The target is a NIPSNAP domain-containing protein from a Deltaproteobacteria bacterium: MIFIAFASFPQAHLKEAATAFLSLKTLPPSIQRRGPYFKIEEGSEIEIITFYEFSADYNDKAKKFLESRYKSFADVPNFSVRIEPRMDMQEALLKLQIKQQ

The starting binder is an antibody Fv: VH: QVQLVQSGAEVKKPGASVKLSCKASGYTFLNYGIHWVRQAPGQSLEWLGWIYPILDIIQYSQKFQDRVTITRDTSARTSYMELSSLRSGDTAVYFCARVDVDEGPGPMEYWGKGTLVTVSS VL: DIQMTQSPDSLAVSLGERATINCKSSQSLDDDGFGNNYLAWYQQKPGQPPKVLIYWVSTRASGVPDRFSASGSGTDFTLTISSLQAADVAVYYCHQSDVSSSTFGQGTKVEIK

A model of the two together, with the target as the first chain:
Amino acid sequence: MIFIAFASFPQAHLKEAATAFLSLKTLPPSIQRRGPYFKIEEGSEIEIITFYEFSADYNDKAKKFLESRYKSFADVPNFSVRIEPRMDMQEALLKLQIKQQ
Amino acid sequence: QVQLVQSGAEVKKPGASVKLSCKASGYTFLNYGIHWVRQAPGQSLEWLGWIYPILDIIQYSQKFQDRVTITRDTSARTSYMELSSLRSGDTAVYFCARVDVDEGPGPMEYWGKGTLVTVSS
Amino acid sequence: DIQMTQSPDSLAVSLGERATINCKSSQSLDDDGFGNNYLAWYQQKPGQPPKVLIYWVSTRASGVPDRFSASGSGTDFTLTISSLQAADVAVYYCHQSDVSSSTFGQGTKVEIK
């Protein structure tokens, strides 16, 4: 299972968002991050997608960990984030197989 | 090749100020943070602060925040550190060091050679 | 600020023998239960700037020989040189950092016995 963080904030608050990002603790080796990946268009909010893969032993803690991590951005005006789990193909096939039974 | 070239040695009297430079080459200056760290003779390393040049984000050591100013000149690819109200305890070698700012503090992998500042009456 | 205390202050080790340096923080560096700690080890030779050896507790920096290893968690951290060489004569510093705080230990001088 992976977790995807979808974040956005106004371009006018880039310095506040960057300051919050720089205050984050470095991720432990048990968590693999891909990104952040940015979408930047004139006149739009900055949109960011980040992928997080946790070791299987940590899946139950993963969402709480990521929610706590993104609390560092609470003082960034109009910052928003949602964190969504996604199954890998093996997990999805097992779930669909169980449902067929 | 990544290089940090620091300004030459300085001799100052107590109460004066000193402004040191750290010129970067071999990488995209704006994309990396620069730390300022000092070392008094025979003593440990002491962090003064750091700057992320692209956004002019600066953090200072609580101990030095009233006396230290860190700046940058993006066109010169140079960071500056100014220490005011000098005292004999400020005699040290002052280093700059580059850090990757991917997410939070990384290791200081590239260091300047240091600038000796001597404060004597 | 977090204080970092090293032991011993100096260490004399025979060529080819094992050197062990300890570092203790005034408060736990592990605050999320994932074993992530912002701890590094630096080597410094006379007249030179420091050189990073280990970061994130146990990750060896590029080009650092595998005789250097480190471990630890919470408040207690260790740097080990498995077989001391002449090139390893230096002062070693542990270091903790975050964006607003950075603290070095007082240093451990390693010499050949």

The target site spans a helix bearing L14, K15 and L22, the L24–L27 loop, strand residue R33, and helical S68 and R69. Binder residues are marked VH or VL, and unmarked ones belong to the target. Numbering is sequential along each chain. All structures here are modelled, so every binding effect is a prediction, not a measurement. Each step mutates the template, the best design so far.

VH L55 rests on target L14, and VH V101 on L22. What affinity change is expected from VH L55Y + VH V101A?

A decrease. The variant has no reliable pose, so contacts cannot explain it. Tyrosine may be too bulky, or alanine too small to cover L22.

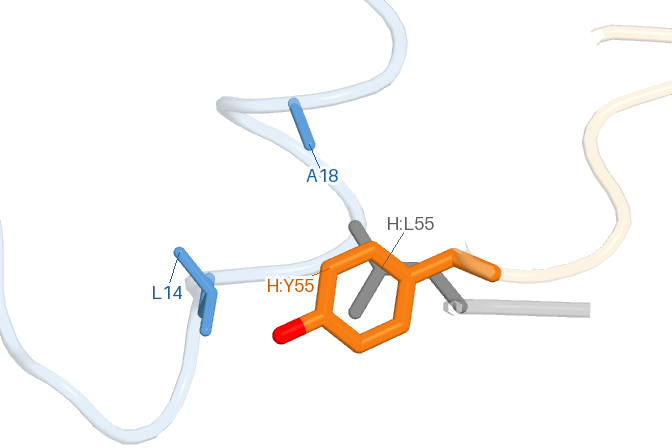
VH L55Y, with the old side chain gray, the new one orange, and target L14 and A18 blue. The close-ups each come from a single predicted structure, whose polar contacts are dashed; the discussion ignores those that don't recur across predictions.

VH G33 has no stable contact, VH I57 lies against K15, A18 and L22, and VH E103 touches F21 and L27 while forming salt bridges with R33 and R69. Does VH G33L + VH I57L + VH E103D impair binding?

No, predicted binding improves, and this becomes the template. VH L33 makes no steady contact, VH L57 only grazes the helix, and VH D103 keeps the R33 bridge. VH P105 now meets L22 and VL Y38 meets L24, suggesting a better overall seating that no single mutation can claim.

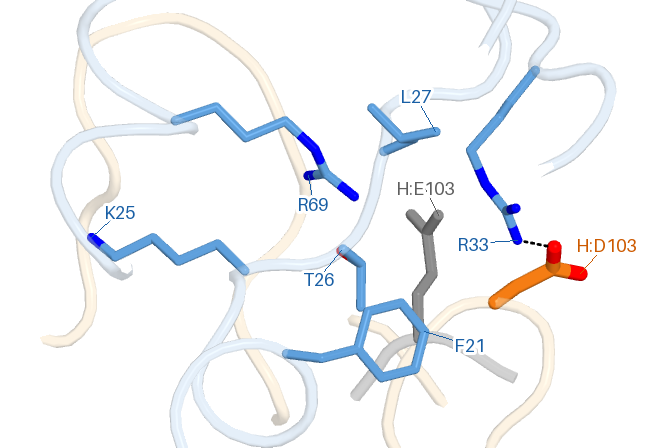
VH E103D with target F21, L27, R33 and R69.

VH V101 contacts L22, while VL F34 lies against Y58, K61 and F65. Is VH V101Y + VL F34K a tighter or looser binder than the template?

Looser, by prediction, with no dependable pose to inspect. Both smaller and larger replacements for VH V101 have now accompanied losses, so valine may suit L22, though neither was tested alone.

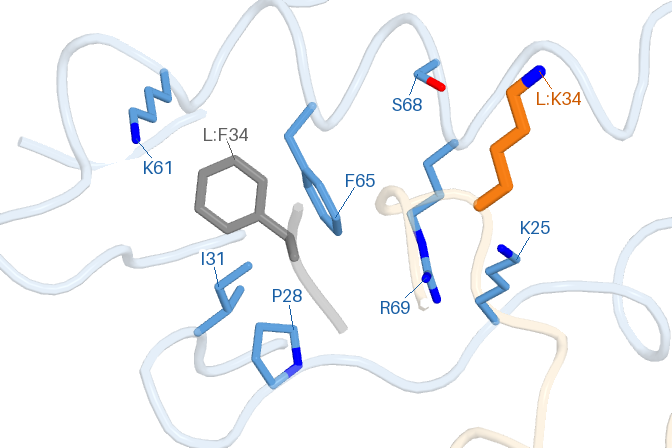
VL F34K laid onto the earlier pose, with target K61, F65 and S68.

VH L55 touches L14 and has a backbone hydrogen bond with K15, and VL D32 brushes K25. Does VH L55F + VL D32M strengthen or weaken the complex?

It weakens the modelled complex. VH F55 keeps leucine's contacts and adds A18, while VL M32 finds no lasting partner. The contacts offer little explanation, although removing an acid near K25 may cost electrostatic attraction.

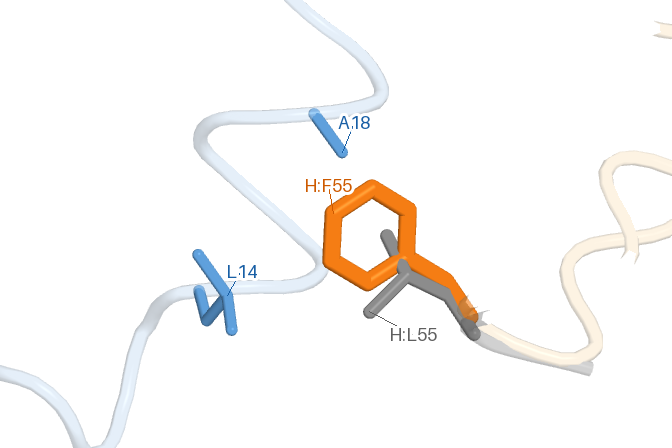
VH L55F with target L14 and A18.

VH P105 sits against L22, and VL G35 just reaches F65. How should VH P105M + VL G35P affect complex formation?

Complex formation is predicted to be favoured, and both mutations are carried forward. VH M105 forms a backbone-to-backbone hydrogen bond with L22, and VL P35 skims K25 and T26. VL D32 gains contact with S68 and a salt bridge to K71, though VL Y38 loses some loop contacts. Removing one proline and adding another may reshape both binder loops.

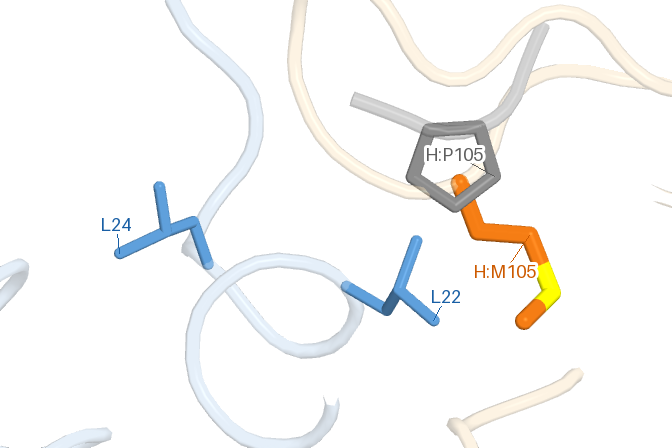
VH P105M with target L22 and L24.

VH L55 leans on L14, and VH D102 holds R33 through a salt bridge and a backbone hydrogen bond. Does VH L55N + VH D102N undermine what the template does well?

Yes, it is predicted to. VH N55 only brushes K15 and A18, and VH N102 keeps the hydrogen bond without the bridge. Lost hydrophobic contact and lost charge pairing are both plausible causes.

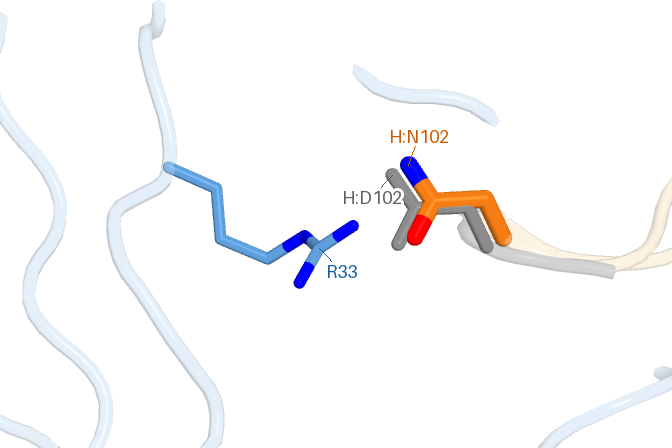
VH D102N with target R33.

VH L55 contacts L14, and VL F34 nestles against K64, F65 and S68. What is the expected affinity change for VH L55W + VL F34I?

A large decrease, with no trustworthy pose. Every aromatic tried at VH 55 has accompanied a loss, hinting that leucine's size fits best, but VL F34I may share the blame.

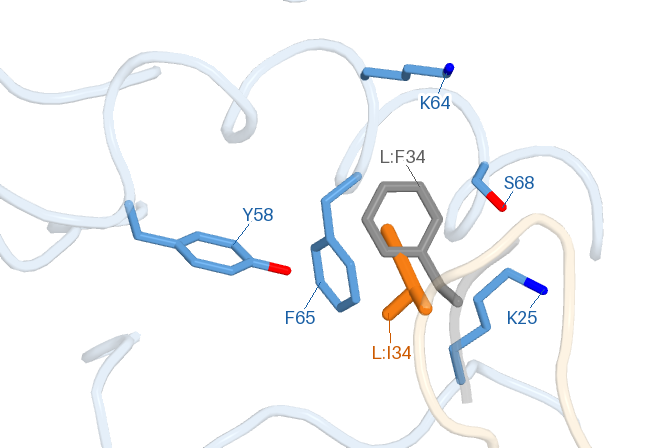
VL F34I laid onto the earlier pose, with target K64, F65 and S68.

VH D103 touches L27 and bridges R33 and R69, while VL D31 pairs with K25. Does VH D103L + VL D31E impair binding?

Yes, computed binding is impaired. VH L103 has no stable contact, VL E31 touches K25 without a salt bridge, and VH D102 loses its bridge to R33. Leucine cannot complement the arginines' charge, which probably unsettles the neighbouring acid too.

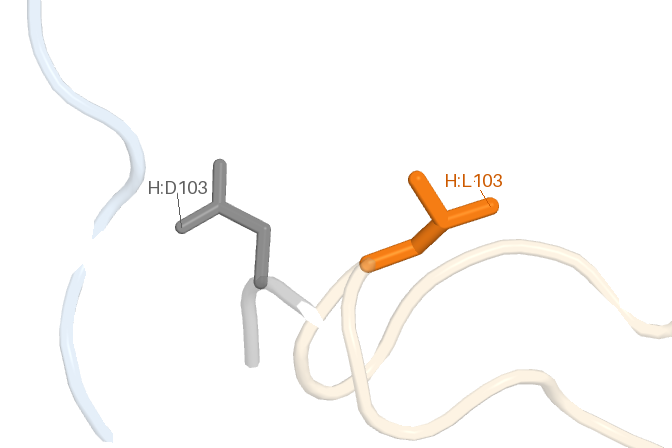
VH D103L, with the old binder laid onto the new pose.

VH W50 meets L22, VL D31 bridges K25, and VL V99 covers T19, L22 and S23. Does VH W50F + VL D31N + VL V99S bind more tightly or more loosely?

More loosely, in the prediction. VH F50 still meets L22, VL N31 trades its bridge for a hydrogen bond to the T26 backbone, and VL S99 bonds to S23 but leaves T19. The new hydrogen bonds apparently cannot repay the losses, which again include the bridge from VH D102 to R33.

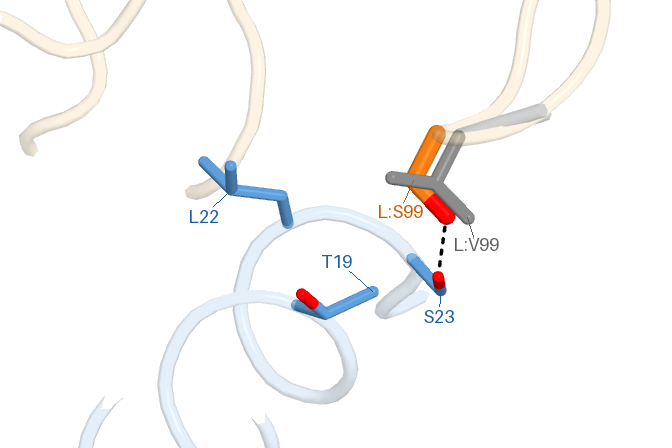
VL V99S with target T19, L22 and S23.

VH D103 pairs with R33 and R69, VL F34 contacts K64, F65 and S68, and VL Y38 touches T26 and bonds to the L24 backbone. Does VH D103S + VL F34T + VL Y38W strengthen or weaken the complex?

It is expected to weaken it. VH S103 and VL T34 lack steady contacts, and VL W38 lies along S23, L24 and K25 without the hydrogen bond. VH D102 also releases R33, so lost charge pairing is a likely contributor.

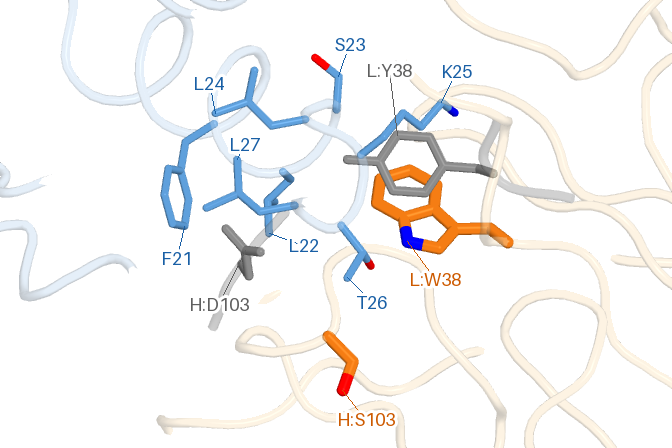
VL Y38W and VH D103S with target F21 through L27.

VH L57 rests on K15, VH D103 bridges R33 and R69, and VL D32 engages S68 and K71. What does VH L57I + VH D103E + VL D32E do to complex formation?

Complex formation is predicted to be disfavoured. VH I57 skims the helix, VH E103 only grazes T26 and R33, and VL E32 keeps the S68 hydrogen bond but loses K71. Charge is unchanged, so side-chain geometry probably matters in this template, even though glutamate could bridge both arginines in the starting design.

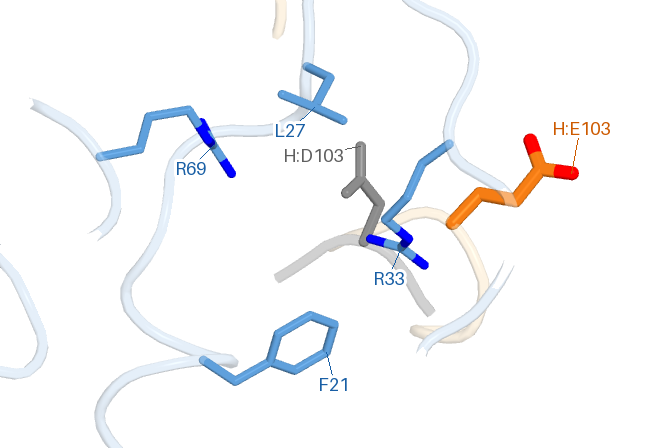
VH D103E with target F21, L27, R33 and R69.

With VH D103 on the arginines and VL F34 against K64, F65 and S68, does VH D103T + VL F34T undermine the template's strengths?

Yes, modelled binding suffers. VL T34 touches K25 and F65, but VH T103 holds nothing steadily, and VH D102 loses its backbone hydrogen bond with R33. As with leucine and serine at VH 103, the missing carboxylate is the likeliest cause.

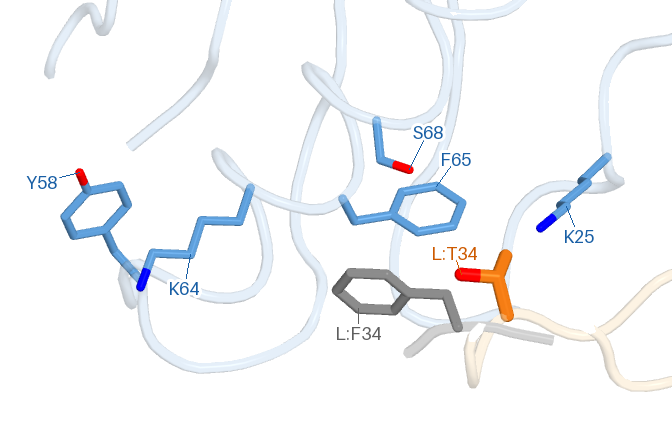
VL F34T with target K25, K64, F65 and S68.

VH M105 bonds to the L22 backbone, VL D31 bridges K25, and VL Y38 bonds to the L24 backbone. What affinity change is expected from VH M105W + VL D31E + VL Y38F?

A decrease. VH W105 scarcely reaches L22, VL E31 keeps its bridge, and VL F38 contacts L24 and K25 with no hydrogen bond. The bridges from VH D102 to R33 and VH D103 to R69 also vanish. Either the missing hydroxyl or a VH loop shifted by tryptophan could be responsible.

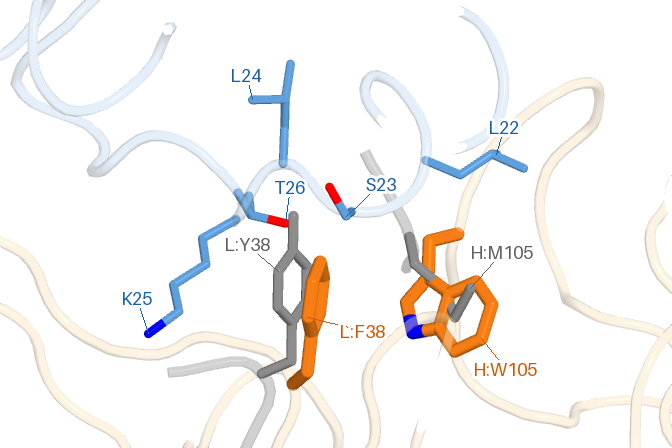
VL Y38F and VH M105W with target L22 through T26.

VL F34 lies against K64, F65 and S68, while VL D98 has no stable contact. Does VL F34K + VL D98N impair binding?

No, predicted binding improves, and the variant becomes the template. Neither new residue holds the target steadily, so the benefit seems indirect. VL D32 takes over the K25 bridge from VL D31, and VL N36 gains contact with S23 and a hydrogen bond to the L24 backbone, while VH M105 loses its bond to L22. The earlier loss involving VL F34K may therefore have come from VH V101Y, although the template also differed.

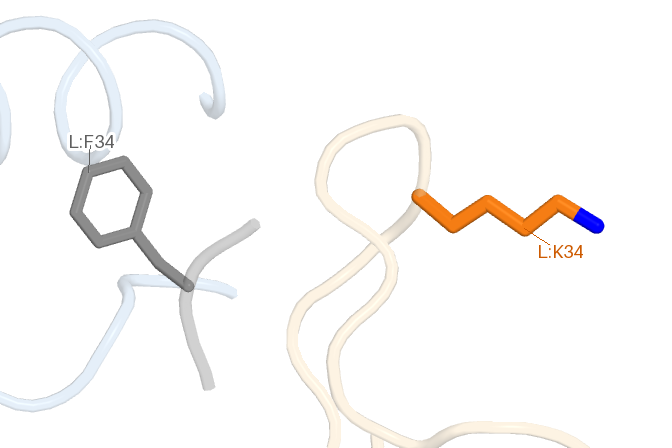
VL F34K, with the old binder laid onto the new pose.

VH M105 now only brushes L22, while VL N36 lies along S23, L24 and K25 and bonds to the L24 backbone. Is VH M105L + VL N36L a tighter or looser binder?

Far looser, by prediction. No reliable pose emerges to explain why, but leucine's side chain cannot hydrogen-bond as asparagine's can, making VL N36L a reasonable suspect.

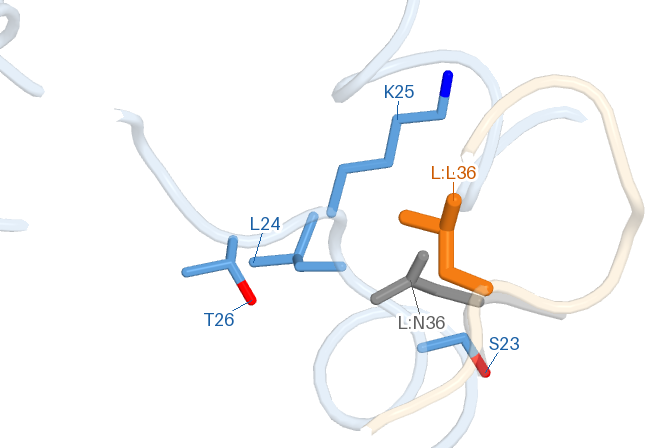
VL N36L laid onto the earlier pose, with target S23 through T26.

The best design overall carries VH G33L + VH I57L + VH E103D + VH P105M + VL F34K + VL G35P + VL D98N. It is predicted to bind far better than the start, with moderate confidence in its interface.

Its sequence is: VH: QVQLVQSGAEVKKPGASVKLSCKASGYTFLNYLIHWVRQAPGQSLEWLGWIYPILDLIQYSQKFQDRVTITRDTSARTSYMELSSLRSGDTAVYFCARVDVDDGMGPMEYWGKGTLVTVSS VL: DIQMTQSPDSLAVSLGERATINCKSSQSLDDDGKPNNYLAWYQQKPGQPPKVLIYWVSTRASGVPDRFSASGSGTDFTLTISSLQAADVAVYYCHQSNVSSSTFGQGTKVEIK

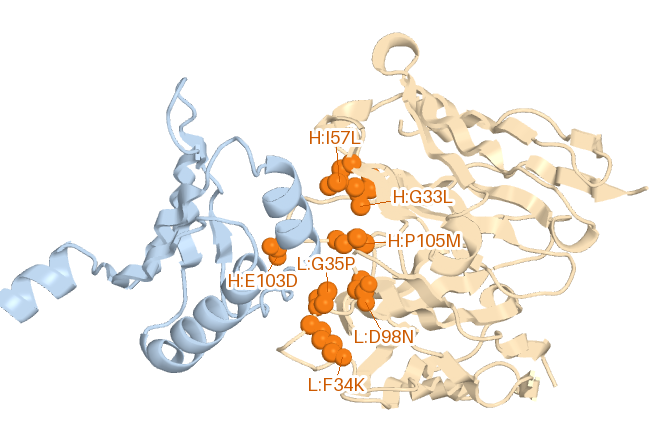
The final complex, with the target pale blue, the binder pale orange, and side chains changed from the start as orange spheres.

Against this target, the predictions favour aspartates at VH 102 and VH 103 for R33, with the latter also reaching R69, and at VL 32 for K25 and S68. They favour hydrophobic cover for the helix, with VH L33, VH W50, VH V101 and VL V99 around L22, VH L55 on L14 and VH L57 on K15. The target loop is best served by hydrogen bonds to its backbone from VL N36 and VL Y38, with VL W56 against T26. An aromatic at VL 34 appears dispensable.

Because the mutations came in groups, individual preferences remain inferences. With that caution, the predictions argue against neutralising or lengthening those aspartates, placing aromatics or asparagine at VH 55, resizing VH V101, or removing the hydrogen-bonding groups at VL 36 and VL 38.